# Fitting an antibody to an acidic site on a PH domain-containing protein

A surface rich in carboxylates is costly to cover, because charged groups must give up water when a partner arrives. This site on a PH domain-containing protein posed that problem: a helix bearing P53, V54, Y57 and E58 lay among strands and acidic loops. The binder was an antibody Fv. All structures and binding effects here came from computation, without any laboratory measurement.

Target sequence: MLTKEEKAWVKKLQKVLDECPSERLGFFTIGDPDVSIYDKTNEVDFDATVDLPVSIYEHDAELGSIRFPSNVHSVSG

Starting antibody: VH: QVQLVQSGAEVKKPGASVKVSCKASGYTSTYGRINWMRQAPGQGLEWMGWINLRKGKTTYADKFQGRVTFTLDTSISTAYMELSRLRSDDTAVYYCAREEFDPRTGAKLIEIWGQGTLVTVSS VL: DVVMTQSPLSLPVTLGQPASISCRSSQSLDEFVTTVQLHWYLQKPGQSPQLLIYLISKRASGVPDRFSGSGSGTDFTLKISRVEAEDVGVYYCMQNVHNRPTFGQGTKLEIK

Backbone model:
Amino acid sequence: MLTKEEKAWVKKLQKVLDECPSERLGFFTIGDPDVSIYDKTNEVDFDATVDLPVSIYEHDAELGSIRFPSNVHSVSG
Amino acid sequence: QVQLVQSGAEVKKPGASVKVSCKASGYTSTYGRINWMRQAPGQGLEWMGWINLRKGKTTYADKFQGRVTFTLDTSISTAYMELSRLRSDDTAVYYCAREEFDPRTGAKLIEIWGQGTLVTVSS
Amino acid sequence: DVVMTQSPLSLPVTLGQPASISCRSSQSLDEFVTTVQLHWYLQKPGQSPQLLIYLISKRASGVPDRFSGSGSGTDFTLKISRVEAEDVGVYYCMQNVHNRPTFGQGTKLEIK
């Protein structure tokens, strides 16, 4: 169960995320603390047979990253 | 083994254009960029821009915007750099170099370089 | 564009002694980025540049372990623990964080 302090922090973070200024921002992670940010405006043109980071490189769609306080584990479907 | 072989040295007059070729051999051509750099005599390296190998998209350094054009002829695995309205301060060795992306590390590496092409601009 | 500034520009070194080259960027190379694209090149006399160190501290294939890189933010360093005659040439730092590479001015390493 989250502590009172952790709940407050999570609520602040969620509020910031809800205020995202743009719909073009895409997000992904590879299991480290970094969440990569890319421009998803033209992701319909991405080659589905190619890993997402390669498509982002090929389309010059890199924007930046956000560092979480610990690893952001990813699981695939 | 990827190799980049550039065209031979050129002597040009001010106001002319030059077109340098960069022929690739031994690569898979799946993705990457050809970057162009130049180096004036006794000077450092200067990036001029790149061309995306798969999609042909170009990006030029601001200094060269409007004077430089990059093209590809994929049928002969060759990239070209054309610089127009040459001036004496365009005298330099021009390099092509291949940039590759490693999705495991995120590295964007410019590791394979052509041998360089000397372009001399004099009256 | 990001300006890369190297120091010193001329580096005479006695054989077997250490050498250190500083590289400073006009803006942070690790703020809001996934991977810090800071690389070092050596251009030996009469040759094309060759990759020496990538991602700040990783040695390229065939590069001896006497070469090391470090740094963060705007400040980066290349060190050679014991200079050998084959190390003569011009060293460049280069950043490629936003797909617009820029090079430092170069540091000429010479044996004195």

Numbering is sequential along each chain. Antibody residues are marked heavy or light, and unmarked residues belong to the target.

Initially, the heavy-chain loops covered the helix, heavy K57 and heavy K108 formed salt bridges with D60 and E62 respectively, and CDR-L1 hydrogen-bonded to S36 and S65. Each round modified the parent, the best design so far.

## Round 1: light E31Y/V33I/T34V

In CDR-L1, light E31 had no steady contact, light V33 grazed S65, and light T34 hydrogen-bonded to S36 and S65. Predicted affinity was essentially unchanged, and the parent stayed. Light V34 kept the backbone bond to S65 and traded the S36 bond for packing on D34, perhaps an even exchange.

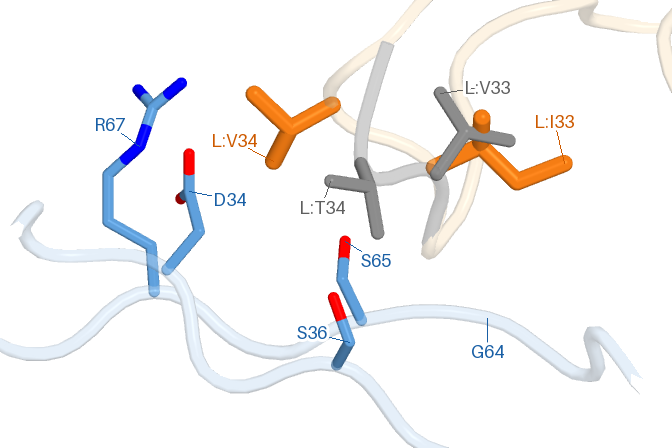
Light T34V/V33I near D34, S36 and S65, with old side chains gray, new ones orange and target residues blue. The close-ups each come from a single predicted structure, whose polar contacts are dashed; the text counts only contacts that most of the models share.

## Round 2: heavy R33F

Heavy R33, in CDR-H1, lay against Y57 and hydrogen-bonded to its backbone. The calculation disfavored phenylalanine. No reliable pose emerged, so the loss of a hydrogen-bond donor was only a tentative explanation.

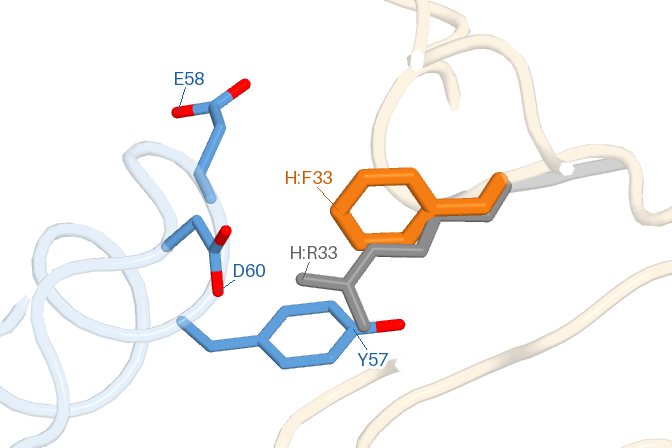
Heavy R33F beside Y57, E58 and D60.

## Round 3: heavy R54T

Heavy R54, in CDR-H2, only brushed D47, V50 and E58. Threonine left the modelled interaction about level and was not retained. It packed against E58 and hydrogen-bonded to it, so an added contact did not guarantee a gain.

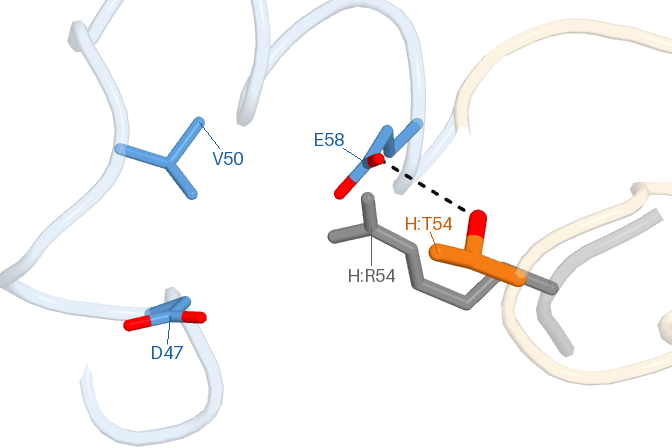
Heavy R54T with D47, V50 and E58.

## Round 4: heavy R33K/E99R, light V33K

Heavy R33 and heavy E99, the latter in CDR-H3, both packed and hydrogen-bonded with Y57, while light V33 skimmed S65. Predicted affinity fell. The complex could not be placed confidently, and no single change could be blamed.

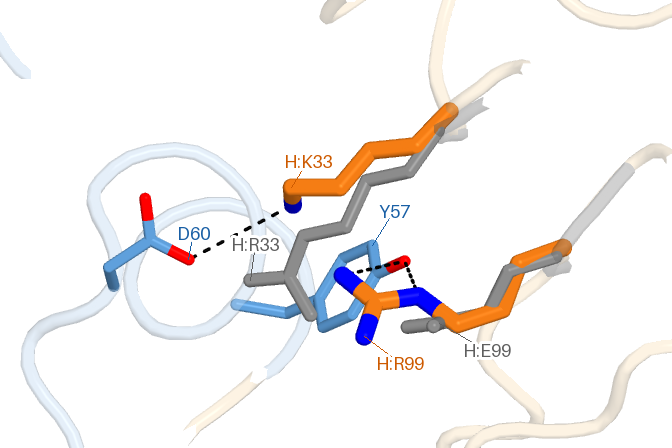
Heavy R33K/E99R near Y57 and D60.

## Round 5: heavy G106L

Heavy G106, in CDR-H3, made no lasting contact. With leucine the modelled interaction got stronger, and this variant became the parent. Heavy L106 reached F28 and I30, probably shielding their nonpolar surfaces from water as glycine could not. Elsewhere, the light chain gained hydrogen bonds to D34 and E62, while heavy G32 lost its bond to E58.

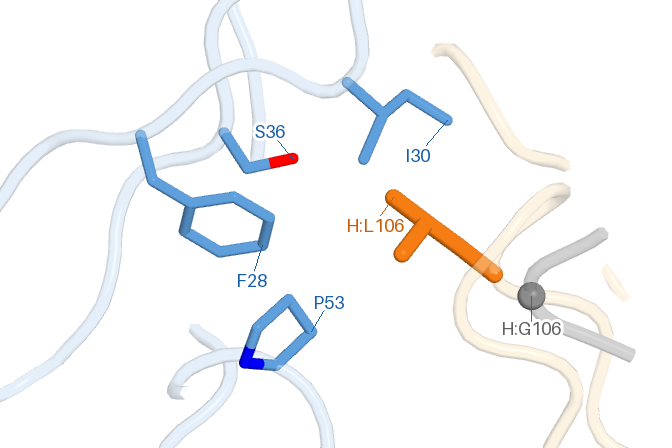
Heavy G106L with F28, I30 and P53.

## Round 6: heavy Y31E/L106I/K108H

Heavy Y31 rested on V54 and E58, heavy L106 on F28 and I30, and heavy K108 on Y57 while pairing with E62. Predicted affinity fell sharply. Heavy E31 put negative charge beside E58, and heavy H108 replaced the salt bridge with a hydrogen bond. Since heavy I106 kept its packing, electrostatics seemed the likelier cause.

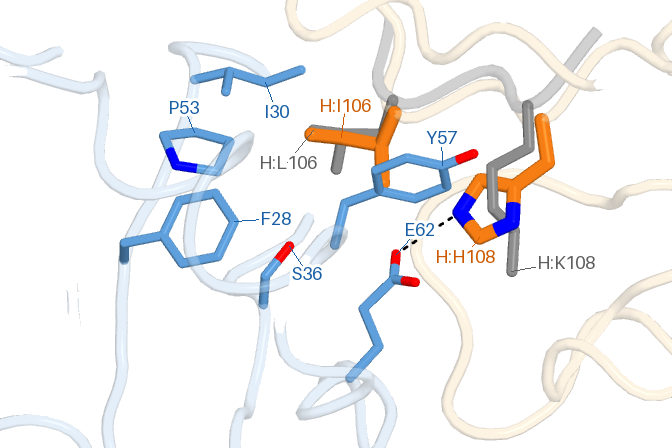
Heavy L106I/K108H among F28, I30, Y57 and E62.

## Round 7: heavy N52E/E99L/F101M

Heavy N52 lightly touched E58, heavy E99 hydrogen-bonded to Y57, and heavy F101 covered P53, V54 and Y57. The combination was disfavored by the calculation. Heavy E52 brought like charge near E58, heavy L99 packed without the hydrogen bond, and heavy M101 missed P53. Any of these could have contributed.

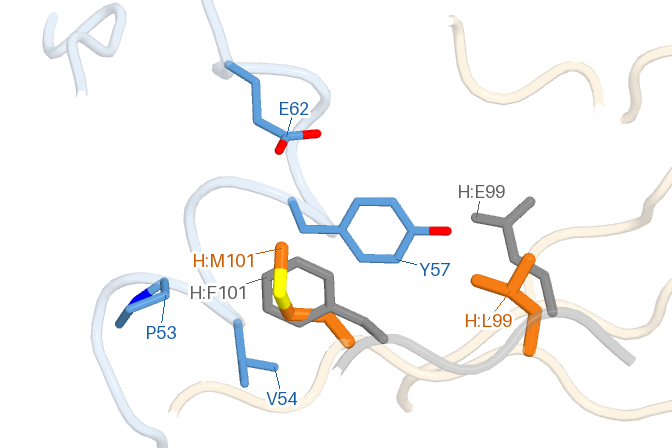
Heavy F101M/E99L near P53, V54 and Y57.

## Round 8: light T34P/T35K

Light T34 hydrogen-bonded to D34 and S65, whereas light T35 scarcely met S65. Predicted affinity rose, and both changes were carried forward. Light P34 settled against E62 and G64, and light K35 formed salt bridges with D32 and D34. Charge pairing with this acidic loop plausibly outweighed the lost hydrogen bonds, although neither change was tried alone.

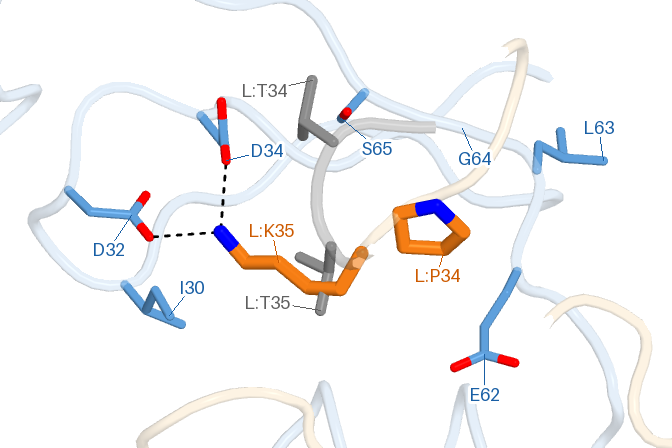
Light T34P/T35K near D32, D34, E62 and G64, with the old binder laid onto the new pose.

## Round 9: heavy R104S/L106G, light V33I

Heavy R104 grazed I30, heavy L106 contacted F28, I30 and now P53, and the backbone of light V33 bonded to S65. The modelled interaction became much weaker. Heavy G106 left the nonpolar patch uncovered, a likely cost, though light I33 also lost its backbone bond.

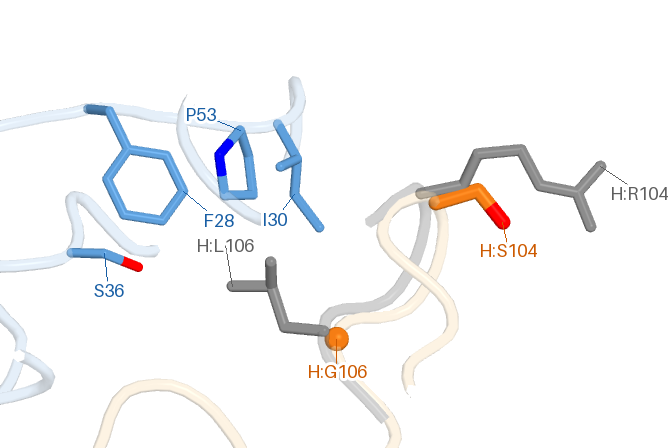
Heavy L106G/R104S beside F28, I30 and P53.

## Round 10: heavy F101L, light K35T

Heavy F101 lay across P53, V54 and Y57, and light K35 paired with D32 and D34. Together the changes lowered predicted affinity. Heavy L101 kept the same partners, but light T35 had no steady contact, which pointed toward the missing salt bridges.

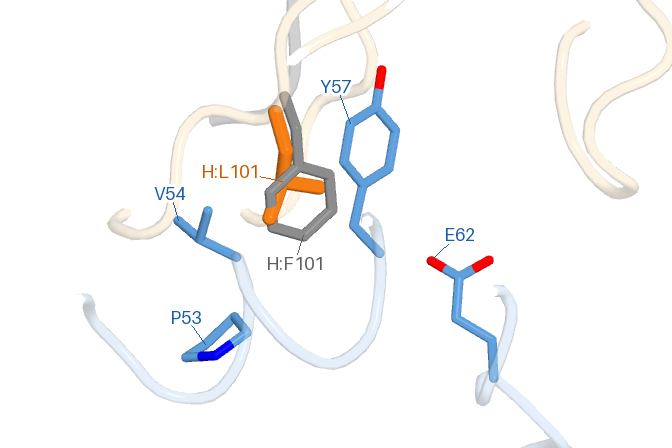
Heavy F101L with P53, V54 and Y57.

## Round 11: heavy Y31K, light K35S

Heavy Y31 now hydrogen-bonded to D47 and covered V50, V54 and E58, while light K35 bridged D32 and D34. The calculation disfavored this pair. Heavy K31 retained only packing on E58, and light S35 reached neither aspartate. Positive charge near the helix apparently could not offset losing both the ring and the salt bridges.

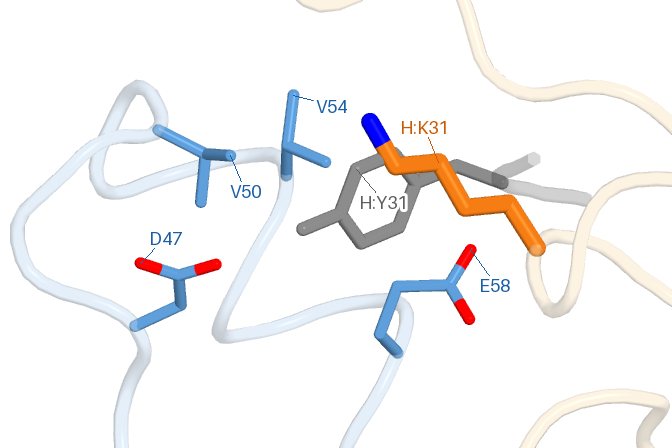
Heavy Y31K near D47, V50, V54 and E58.

## Round 12: heavy Y31H/E99I

Heavy Y31 and heavy E99 combined packing with hydrogen bonds, to D47 and Y57 respectively. Replacing both weakened the modelled interaction. Heavy H31 preserved the packing without the D47 bond, and heavy I99 hardly reached Y57, suggesting that one or both polar tips mattered.

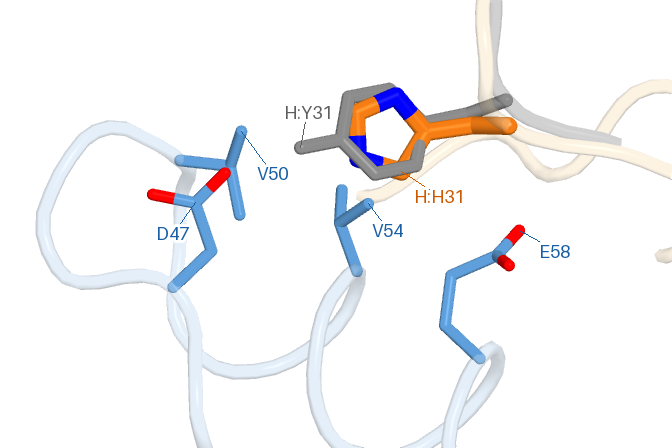
Heavy Y31H beside D47, V50, V54 and E58.

## Round 13: heavy L106G

Heavy L106, seated on F28, I30 and P53, was changed alone. Predicted affinity dropped steeply. Glycine made no steady contact, supporting the inference that covering this patch mattered. This change could by itself have accounted for round 9.

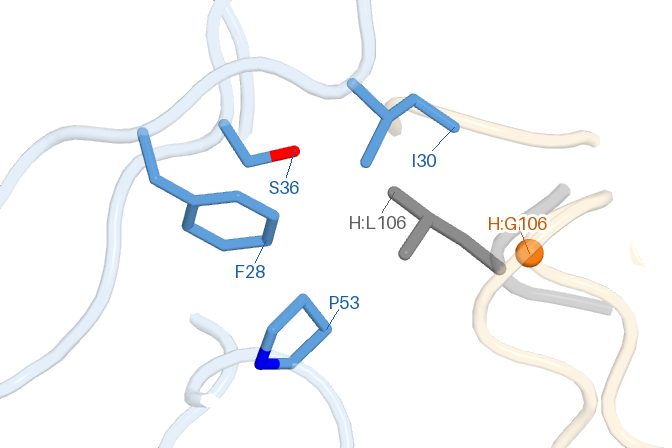
Heavy L106G with F28, I30 and P53.

## Round 14: heavy E99D

Heavy E99 leaned on Y57 as well as hydrogen-bonding to it. Aspartate was disfavored by the calculation. It kept the charge and the hydrogen bond but lost the packing, so the extra methylene of glutamate probably supplied useful reach.

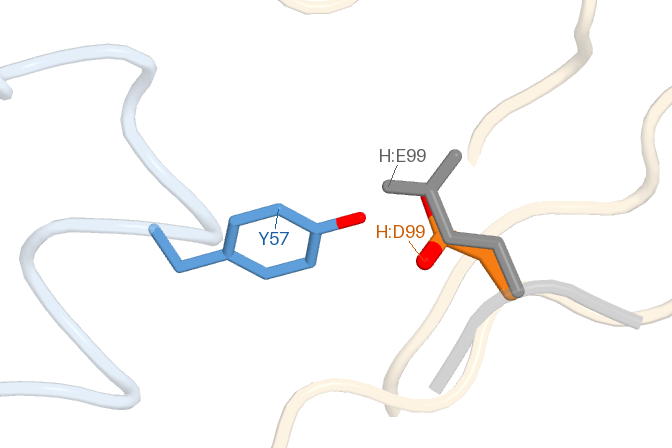
Heavy E99D next to Y57.

## Round 15: heavy N52R/F101L, light P34T

Heavy N52 hydrogen-bonded to E58, heavy F101 covered P53, V54 and Y57, and light P34 rested on E62 and G64. The calculation favored this set, which became the parent.

Heavy R52 formed salt bridges with E58 and D60 and hydrogen-bonded to the backbone of Y57 and E58. Heavy L101 kept the helix contacts, while light T34 made only glancing ones. Arginine's long, positive, donor-rich side chain suited the acidic end of the helix and was the likeliest contributor, though its effect was not isolated.

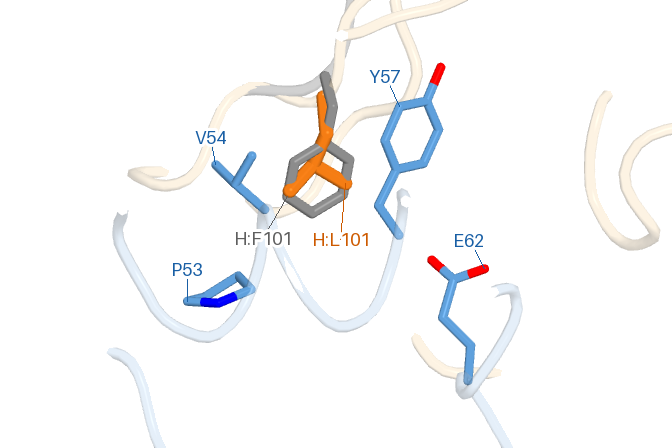
Heavy F101L near P53, V54, Y57 and E62.

## Round 16: heavy R33Y

In this parent, heavy R33 lay on Y57 and paired with D60. Predicted affinity declined with tyrosine. Heavy Y33 packed against Y57 and bonded to its backbone, while heavy R52 lost its own bond there. Giving up the D60 salt bridge probably added to the cost.

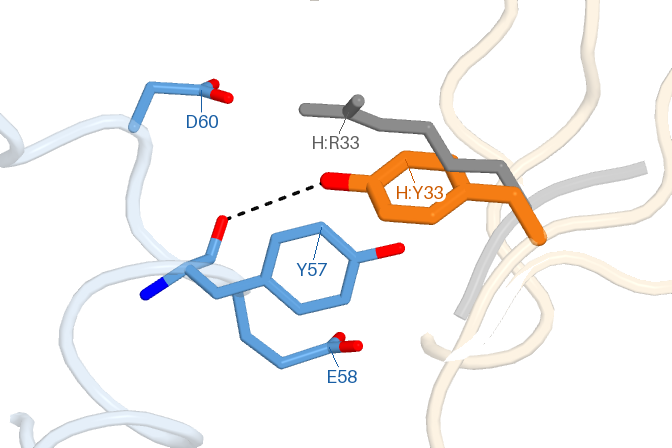
Heavy R33Y with Y57, E58 and D60.

## Round 17: heavy E99R, light T34N

Heavy E99 packed and hydrogen-bonded with Y57, and light T34 brushed the strands around S36 and S65. The modelled interaction got far weaker. Light N34 bonded to S36 and S65, but heavy R99 kept only its hydrogen bond, and heavy R52 lost its E58 salt bridge and Y57 backbone bond. The charge reversal may have disturbed the binder's positive side chains around Y57.

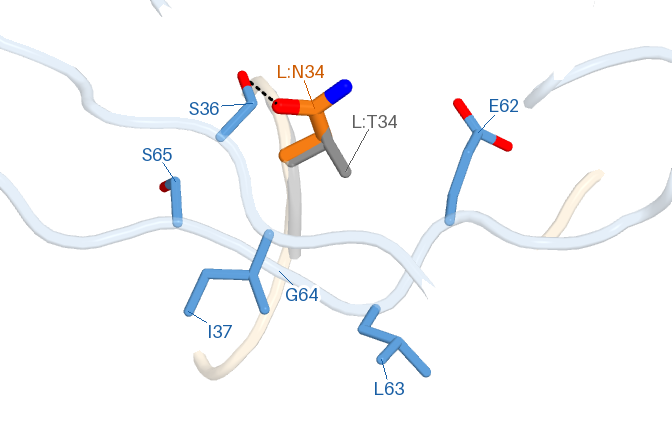
Light T34N near S36, G64 and S65.

## Round 18: heavy G32Y/R104V/L106V

The backbone of heavy G32 bonded to E58, heavy R104 skimmed I30, and heavy L106 covered F28, I30 and P53. Predicted affinity fell. Heavy Y32 lost the backbone bond and the shorter heavy V106 no longer reached P53, either of which might explain the result.

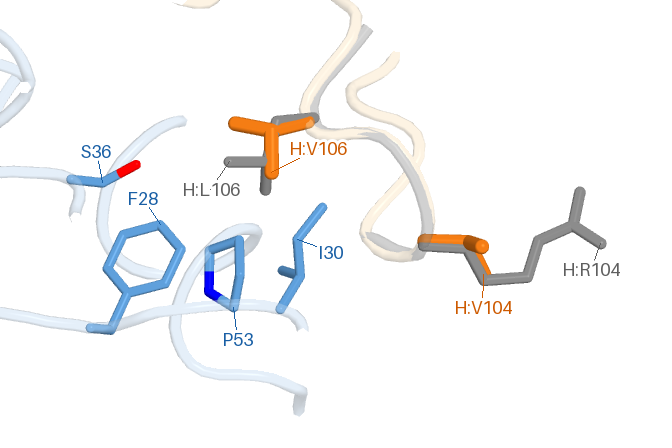
Heavy L106V/R104V beside F28, I30 and P53.

## What the predictions favor at this site

The best design came from round 15 and carried heavy N52R/F101L/G106L and light T35K, with light position 34 back at threonine. Its predicted affinity was far above that of the start, and its interface was modelled with confidence.

Final antibody: VH: QVQLVQSGAEVKKPGASVKVSCKASGYTSTYGRINWMRQAPGQGLEWMGWIRLRKGKTTYADKFQGRVTFTLDTSISTAYMELSRLRSDDTAVYYCAREELDPRTLAKLIEIWGQGTLVTVSS VL: DVVMTQSPLSLPVTLGQPASISCRSSQSLDEFVTKVQLHWYLQKPGQSPQLLIYLISKRASGVPDRFSGSGSGTDFTLKISRVEAEDVGVYYCMQNVHNRPTFGQGTKLEIK

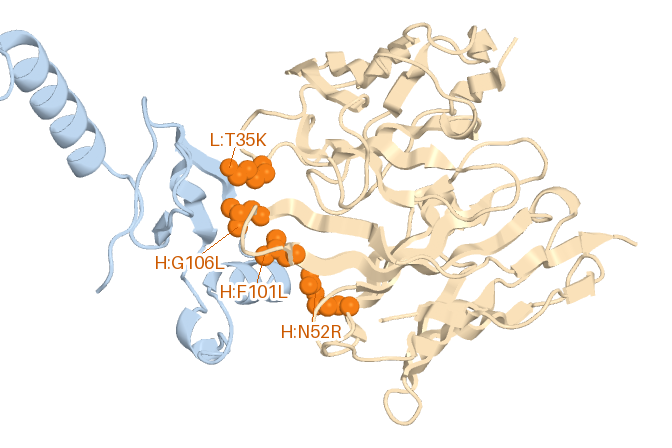
The final complex, with the target pale blue, the binder pale orange and side chains that differ from the start as orange spheres.

The predictions favored nonpolar packing bordered by well-placed positive charge. The clearest case was leucine at heavy 106, spanning F28, I30 and P53. Around the helix, they favored arginine at heavy 33 and glutamate at heavy 99 against Y57. Combined changes gave less direct support for tyrosine at heavy 31, glycine at heavy 32, and leucine or phenylalanine at heavy 101.

Also on combined evidence, the carboxylates were best met by long basic side chains: arginine at heavy 52 for E58 and D60, lysine at heavy 108 for E62, and lysine at light 35 for D32 and D34. Heavy 54 and light 34 appeared more tolerant.

The calculations argued against uncovering the nonpolar patch, placing acids beside E58, putting aromatic rings at heavy 33, and shortening heavy E99 or reversing its charge. Even on this acidic surface, added positive charge was favored only in designs where it reached a carboxylate.